A glutamate on one of the target's helices gave this site its character, placing a negative charge beside a hydrophobic patch and a strand open to backbone pairing. The target was a CinA C-terminal domain-containing protein from Mycobacteriales, and the binder was a 65-residue miniprotein.

Target sequence: MARLLAARVVDVLGERSETVAFCESLTAGLASATLADIPGASRVLKGGFVTYATESKASVAGVPADVLATEGPVAASTAEAMAGGVREAFGSTFGVSLTGVAGPEPQDGHPVGEVFVAVSGPRGCVAKPASMGEIVEVLGSVGGSFSQIKIGSEDTVGLSGSRAEIRLQSVIVAYSRLLQAVG

Starting binder: NDDVDENGVVIFTIKQFQIFLSLISGLINQDEAEKKAKELGVDIERVFNKLIRVFGVSSVEEALQ

In silico complex, binder last:
């Protein structure tokens, strides 16, 4: 699924002569690398930051020190500043940020699976938490067999799974939200 | 404990969907999915039956191709 969306990102941005850069915390380069696996990615992928340590979010991505002090590394405002920072640094059409808790342990009172994804672009910035319900919706938008699934009665809050699963889910959300921001 | 709703839509629990998504994404194979199901307290055969139903195929191997 991530590769399907990555190919879609390359096609859509490439046709529009638009570009993206990623500011990655928990995904540590996975969003950039997965996009780079697609032939033609060099036309759309400008680059990115891996701001894995909290302090690097300020020093590398330009997240305001007061935002980090007040909101911490896992917040919508932090994700927004990360996306804006990478967009400015690389001069890309879009900046996309991913920050959150992949686990297996919670971080600073944030549960495993709390992940914020932001997309900064010409029409503004959308920064919000990701959820498993969103993953199901993305899967349904691919169409075919996947339009015939849902999650049961339980409300979804955050992402869910192993460290690797949460990191991959974060990338899926990032690509989906980027595609929504384009079109 | 419903696997399918009145409209034929396949219903996953969050834990079942987690395994399903990891399988179709290639993060884990069938053997790894069985281990994960045991760890999560999930009946893996229900996940496999849902995967077969979603793809309209006769086996898990066929669904994952």
């Amino acid at each position: 699924m991530a590769r399907l969306l990555a190919a879609r990102v390359v096609d859509v941005l490439g046709e529009r002569s638009e570009t993206v850069a990623f500011c990655e915390s928990l995904t540590a380069g996975l969003a950039s690398a997965t996009l780079a696996d697609i032939p033609g990615a060099s036309r759309v992928l400008k680059g990115g930051f891996v701001t894995y340590a909290t302090e690097s979010k300020a020093s590398v991505a330009g997240v305001p020190a007061d935002v980090l002090a007040t909101e911490g590394p896992v917040a919508a405002s932090t994700a927004e500043a990360m996306a804006g920072g990478v967009r400015e640094a690389f001069g890309s059409t879009f900046g996309v940020s991913l920050t959150g808790v992949a686990g297996p342990e919670p971080q600073d009172g944030h549960p495993v699976g709390e992940v914020f994804v932001a997309v900064s672009g010409p029409r503004g910035c959308v920064a919000k938490p990701a959820s498993m319900g969103e993953i199901v919706e993305v899967l349904g938008s691919v169409g075919g067999s996947f339009s015939q699934i849902k999650i049961g009665s339980e409300d979804t809050v955050g992402l869910s799974g192993s460290r690797a699963e949460i990191r991959l889910q974060s990338v899926i959300v990032a690509y989906s939200r980027l595609l929504q921001a384009v079109g | 404990n419903d696997d399918v709703d009145e409209n034929g839509v396949v219903i996953f629990t969050i834990k079942q969907f987690q395994i399903f998504l990891s399988l179709i994404s290639g993060l884990i194979n069938q053997d790894e999915a069985e281990k994960k199901a045991k760890e999560l307290g999930v009946d893996i055969e229900r996940v496999f039956n849902k995967l077969i139903r979603v793809f309209g195929v006769s086996s898990v191997e066929e669904a994952l191709q």

All structures and outcomes here were computed, so every verdict on binding is a prediction rather than a measurement.

## Design 1: I11Y and I14R

With I11Y and I14R, the binder was less likely to bind than the start, by the model. Strand residue I11 had rested against target K150, and I14, in the first helix, against target E154 and T156. No reliable pose emerged, so the contacts could not explain the decline.

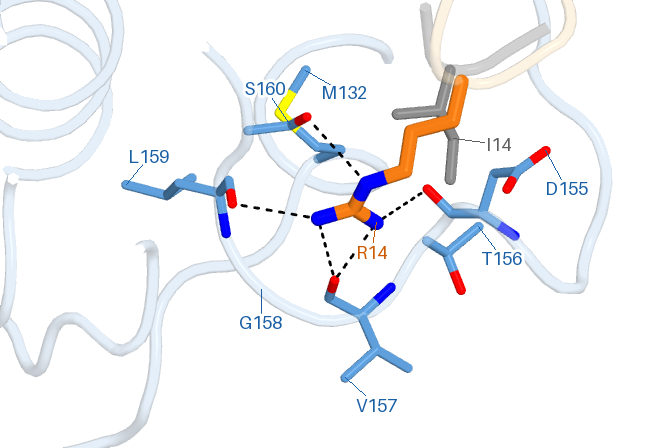
I14R near target D155, T156 and S160, with the old side chain gray, the new one orange and target residues blue. Only one of the repeated predictions is pictured each time, with dashes for its possible hydrogen bonds; only those that persist from model to model count as bonds in the text.

## Design 2: F12Y and L21T

Combining F12Y and L21T lowered the modelled chance of binding. F12 had paired its backbone with target K150 and G152 and leaned on I149, while L21 in the first helix touched target I135 and Q169. Small, polar threonine may have covered that patch poorly, but the pose was uncertain.

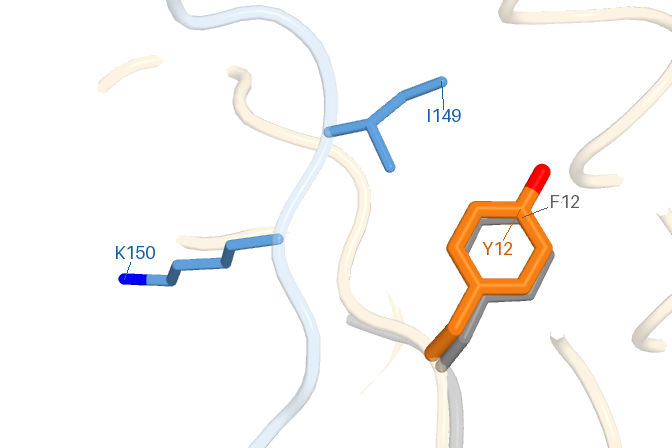
F12Y beside target I149 and K150.

## Design 3: F20D and S25Q

The model judged F20D with S25Q less likely to bind. Both sat in the first helix, F20 grazing target L139, F146 and I149, and S25 grazing target L168. A charge near those greasy residues was plausibly costly, though there was no dependable pose to check.

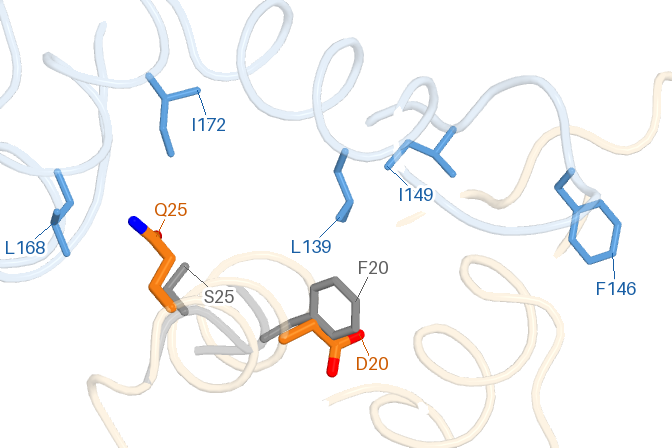
F20D and S25Q near target L139, F146, I149 and L168.

## Design 4: I14A and F17K

I14A plus F17K made binding far less likely in the model. F17, in the first helix, had nestled among target M132, I135, V136, L139 and I151. The model could not place this binder confidently. Burying lysine there probably hurt, although alanine also removed most of the side chain that had met target E154 and T156.

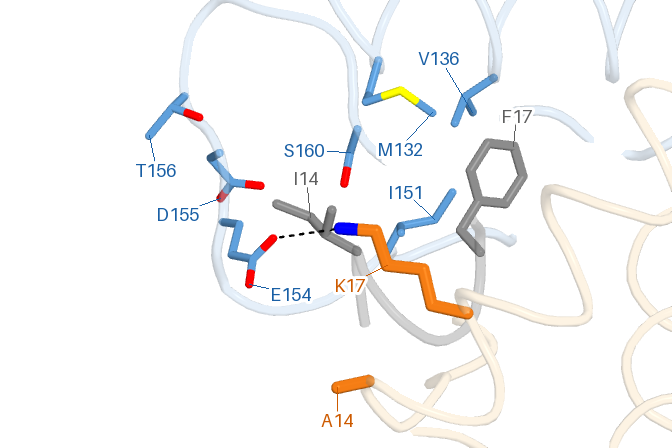
F17K and I14A near target M132, V136, I151 and T156.

## Design 5: F12Q

On its own, F12Q left the binder less likely to bind, by the model. Glutamine could in principle keep the strand's backbone bonds, so a polar group beside target I149 may have been the problem. The pose was too uncertain to tell.

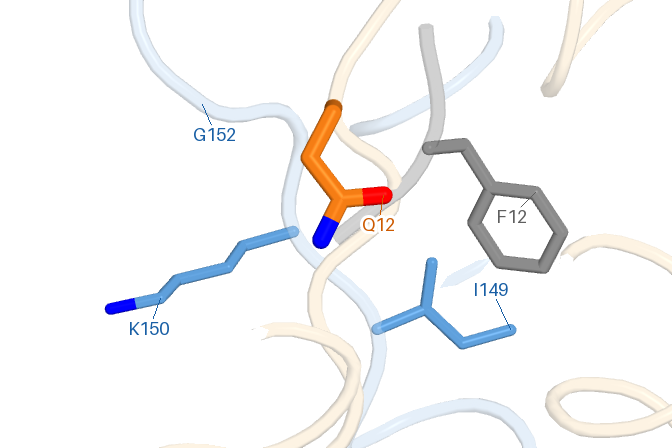
F12Q beside target I149, K150 and G152.

## Design 6: D5G and F12Y

Predicted binding became less likely with D5G and F12Y. Glycine removed the loop carboxylate that had formed a salt bridge with target K150. Tyrosine at 12 again accompanied an unreliable pose, but it was never tested alone.

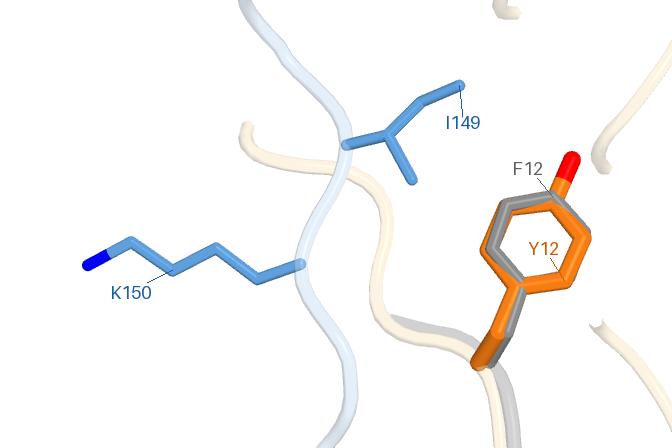
F12Y next to target I149 and K150.

## Design 7: Q18E and K36R

Q18E with K36R was more likely to bind, by the model, and became the current lead. In the first helix, E18 kept glutamine's hydrogen bond to target S160 and traded the one to E165 for one to the G161 backbone. R36, in the second helix, preserved the salt bridge to target E165. A better grip on the loop may have outweighed repulsion between E18 and E165, but neither change was isolated.

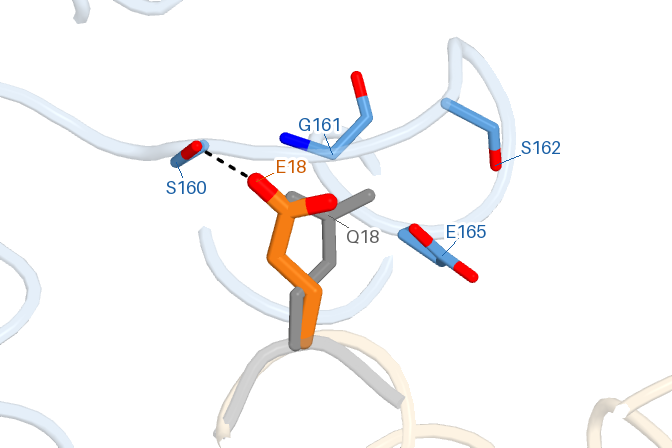
Q18E among target S160, G161 and E165.

## Design 8: E18D and R53Q

Against the new lead, E18D with R53Q was predicted less likely to bind. D18 kept its hydrogen bonds but stopped packing against target G161. In the third helix, Q53 lost the backbone bond R53 had made to target S147, and neighboring V54 shifted toward S145.

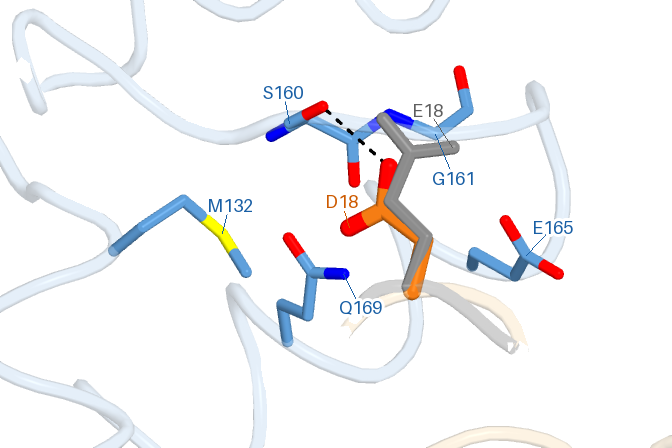
E18D near target S160, G161 and E165.

## Design 9: E18D

E18D alone also reduced the modelled likelihood of binding. Aspartate still engaged target S160 and G161, yet the binder's distant backbone bonds to target S147 disappeared. Perhaps the shorter side chain reached the loop only by shifting the binder.

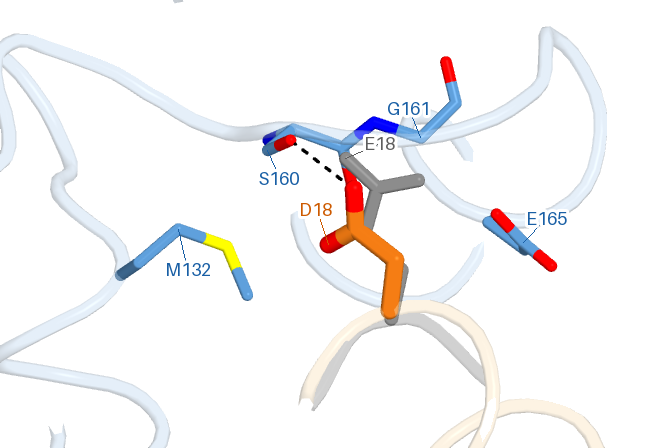
E18D beside target S160, G161 and E165.

## Design 10: F12G and I24Y

F12G with I24Y was about as likely to bind, by the model, and the lead stayed. G12 lost the contact with target I149 but kept the strand pairing, while binder V10 picked up I149. In the first helix, position 24 moved from target L139 to M1. The ring at 12 was thus dispensable here, possibly through compensation.

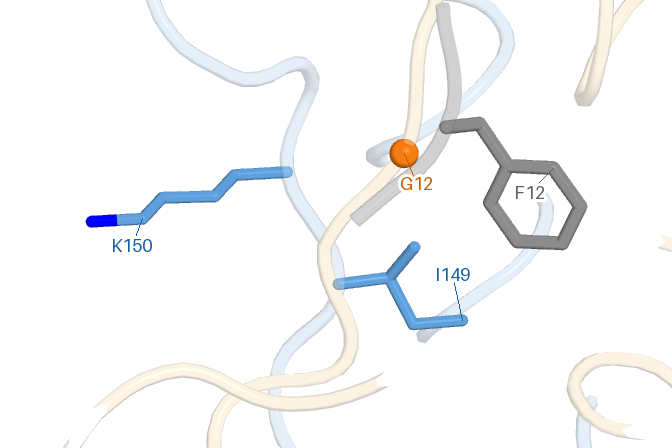
F12G beside target I149 and K150.

## Design 11: V9T and S22A

V9T and S22A together made the binder far more likely to bind, by the model, and this became the current lead. Loop residue T9 touched target Q148, I149 and K150, as valine had. A22 still lay against target E165, without serine's hydrogen bond. The contacts did not explain so large a gain, though alanine may have steadied the first helix and threonine may have suited a partly exposed spot.

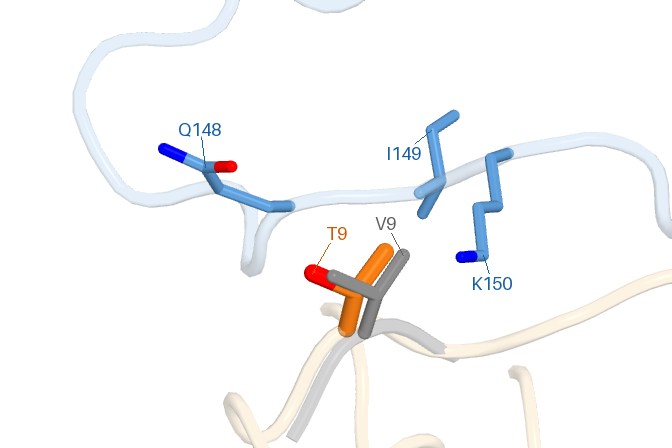
V9T against target Q148, I149 and K150.

## Design 12: D5E and V54I

The modelled chance of binding was essentially unchanged by D5E and V54I, so neither was kept. E5 maintained the salt bridge to target K150, and I54 added target S145 to valine's contacts with F146 and I149. Both changes preserved the existing chemistry.

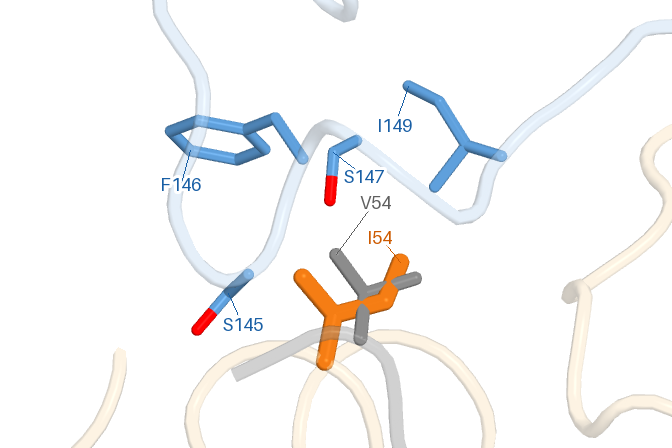
V54I near target S145, F146 and I149.

## Design 13: F12L and E18M

With F12L and E18M, predicted binding was far less likely. L12 retained the strand pairing and the contact with target I149. M18 lost the hydrogen bond to target S160 and the packing on G161, making it the likelier culprit, since methionine offered that loop no good polar partner.

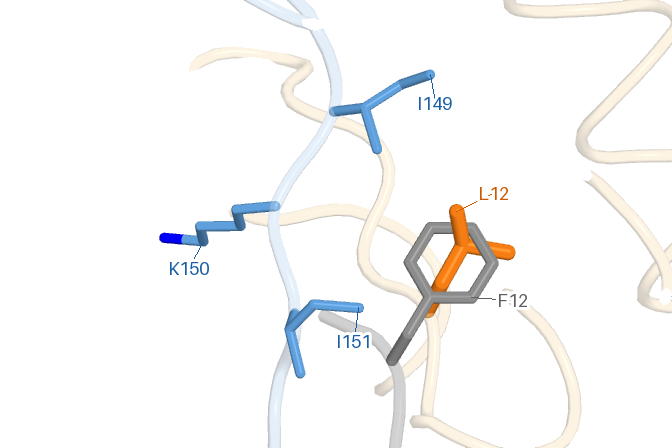
F12L beside target I149, K150 and I151.

## Design 14: I11Q and V54Y

The model rated I11Q with V54Y far less likely to bind. Q11 only brushed target K150, and binder D5 lost its salt bridge there. Bulky Y54 left target F146 and I149 for L139, G143 and G144, while binder F55 also lost F146. New hydrogen bonds to target G143 and S145 apparently did not compensate.

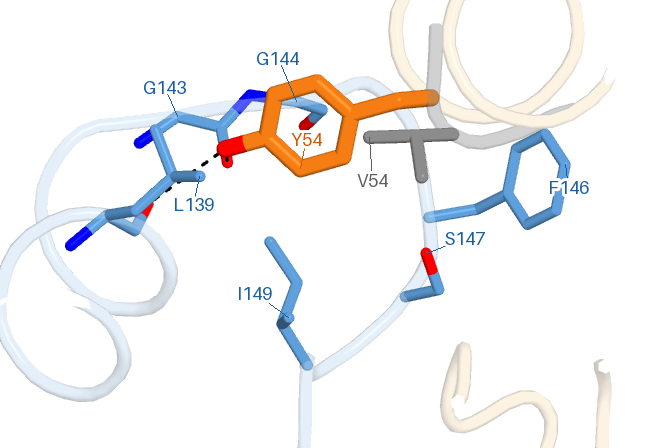
V54Y near target L139, G143, G144 and F146.

## Design 15: V10L and A22K

Binding became far less likely, by the model, after V10L and A22K. L10 kept its backbone bonds to target Q148 and K150 and added packing on I149, while K22 gained a salt bridge to target E165. However, binder L21 lost target I135 and Q169, suggesting that the first helix had been nudged out of place.

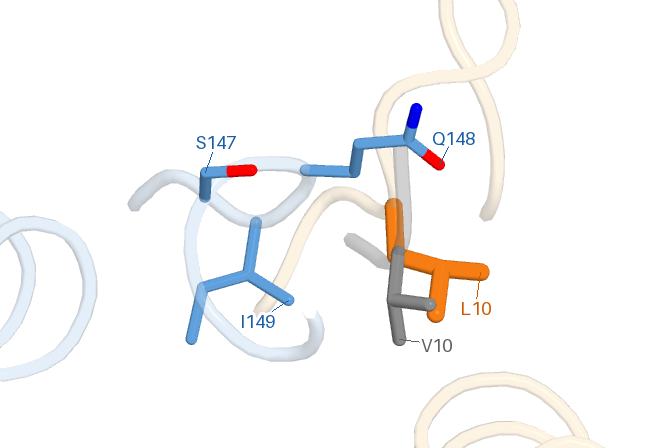
V10L beside target S147, Q148 and I149.

## Design 16: L21F

L21F raised the modelled likelihood of binding and was carried forward as the current lead. Phenylalanine kept leucine's contacts with target I135 and Q169 and also reached E165, L168 and I172. The larger ring probably filled the space between the target's helices more completely.

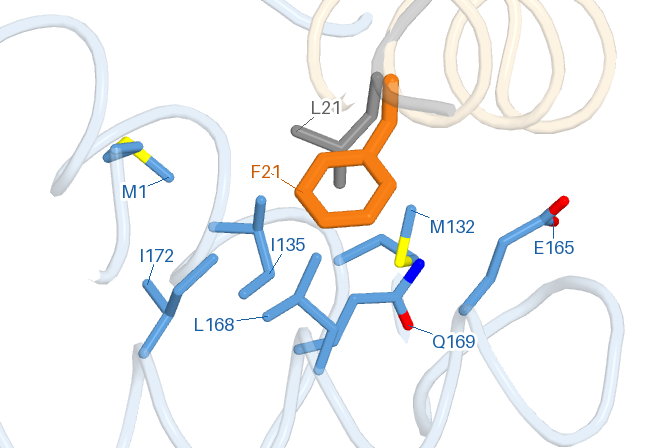
L21F among target I135, E165, L168, Q169 and I172.

## Design 17: G8L and V10N

G8L paired with V10N was less likely to bind, according to the model. L8, in the loop, found no lasting contact where glycine had grazed target Q148. N10 still hydrogen-bonded to Q148, but their backbone pairing was gone, as was binder D5's salt bridge to target K150. The start of the strand may have frayed.

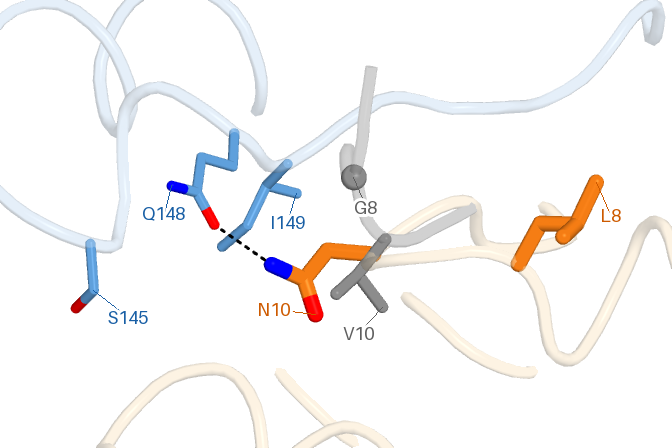
V10N and G8L near target S145, Q148 and I149.

## Design 18: E18Q and S25D

For E18Q with S25D, the model found binding less likely. Q18 kept the hydrogen bond to target S160 but lost G161, and D25 bonded to the backbone of target M1. Binder F21 slid from target E165 and L168 toward M1 and L139, which may have cost more than relieving the charge repulsion gained.

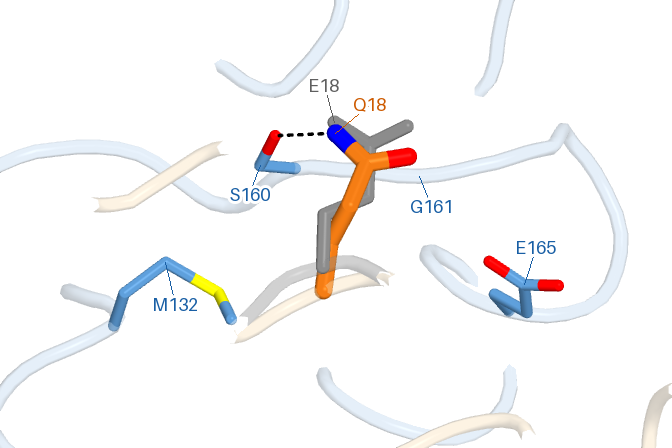
E18Q near target S160, G161 and E165.

## The resulting binder

Design 16 was the best overall, carrying V9T, Q18E, L21F, S22A and K36R. Its interface was confidently modelled, and it was predicted far more likely to bind than the start.

Final binder: NDDVDENGTVIFTIKQFEIFFALISGLINQDEAEKRAKELGVDIERVFNKLIRVFGVSSVEEALQ

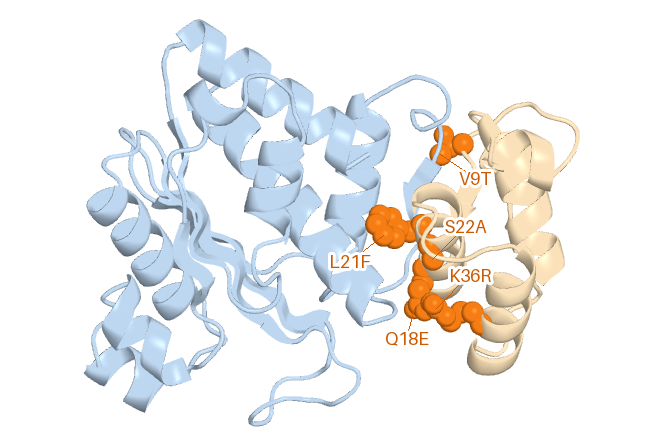
The whole final complex, with the target pale blue, the binder pale orange and side chains differing from the start as orange spheres.

## What this target wanted

The predictions favored a binder strand, at positions 10 to 12, paired with target Q148, K150 and G152, with an acidic residue at 5 reaching K150. They favored phenylalanines at binder 17 and 21 against the hydrophobic patch, supported by nonpolar residues at 14, 20 and 24. Near target F146 and I149, valine or isoleucine suited binder 54.

On the polar side, the model preferred glutamate at binder 18 for the target's S160 and G161 loop, and a positive residue at 36 facing target E165. Threonine at 9 and alanine at 22 were supported only as a pair.

The clearest changes to avoid were aspartate at 18 and glutamine at 12, each unfavorable alone. Paired changes also cautioned against charges at 17 or 20, methionine at 18, lysine at 22 and tyrosine at 54. New hydrogen bonds or salt bridges did not improve predicted binding when existing packing or strand pairing was lost along the way.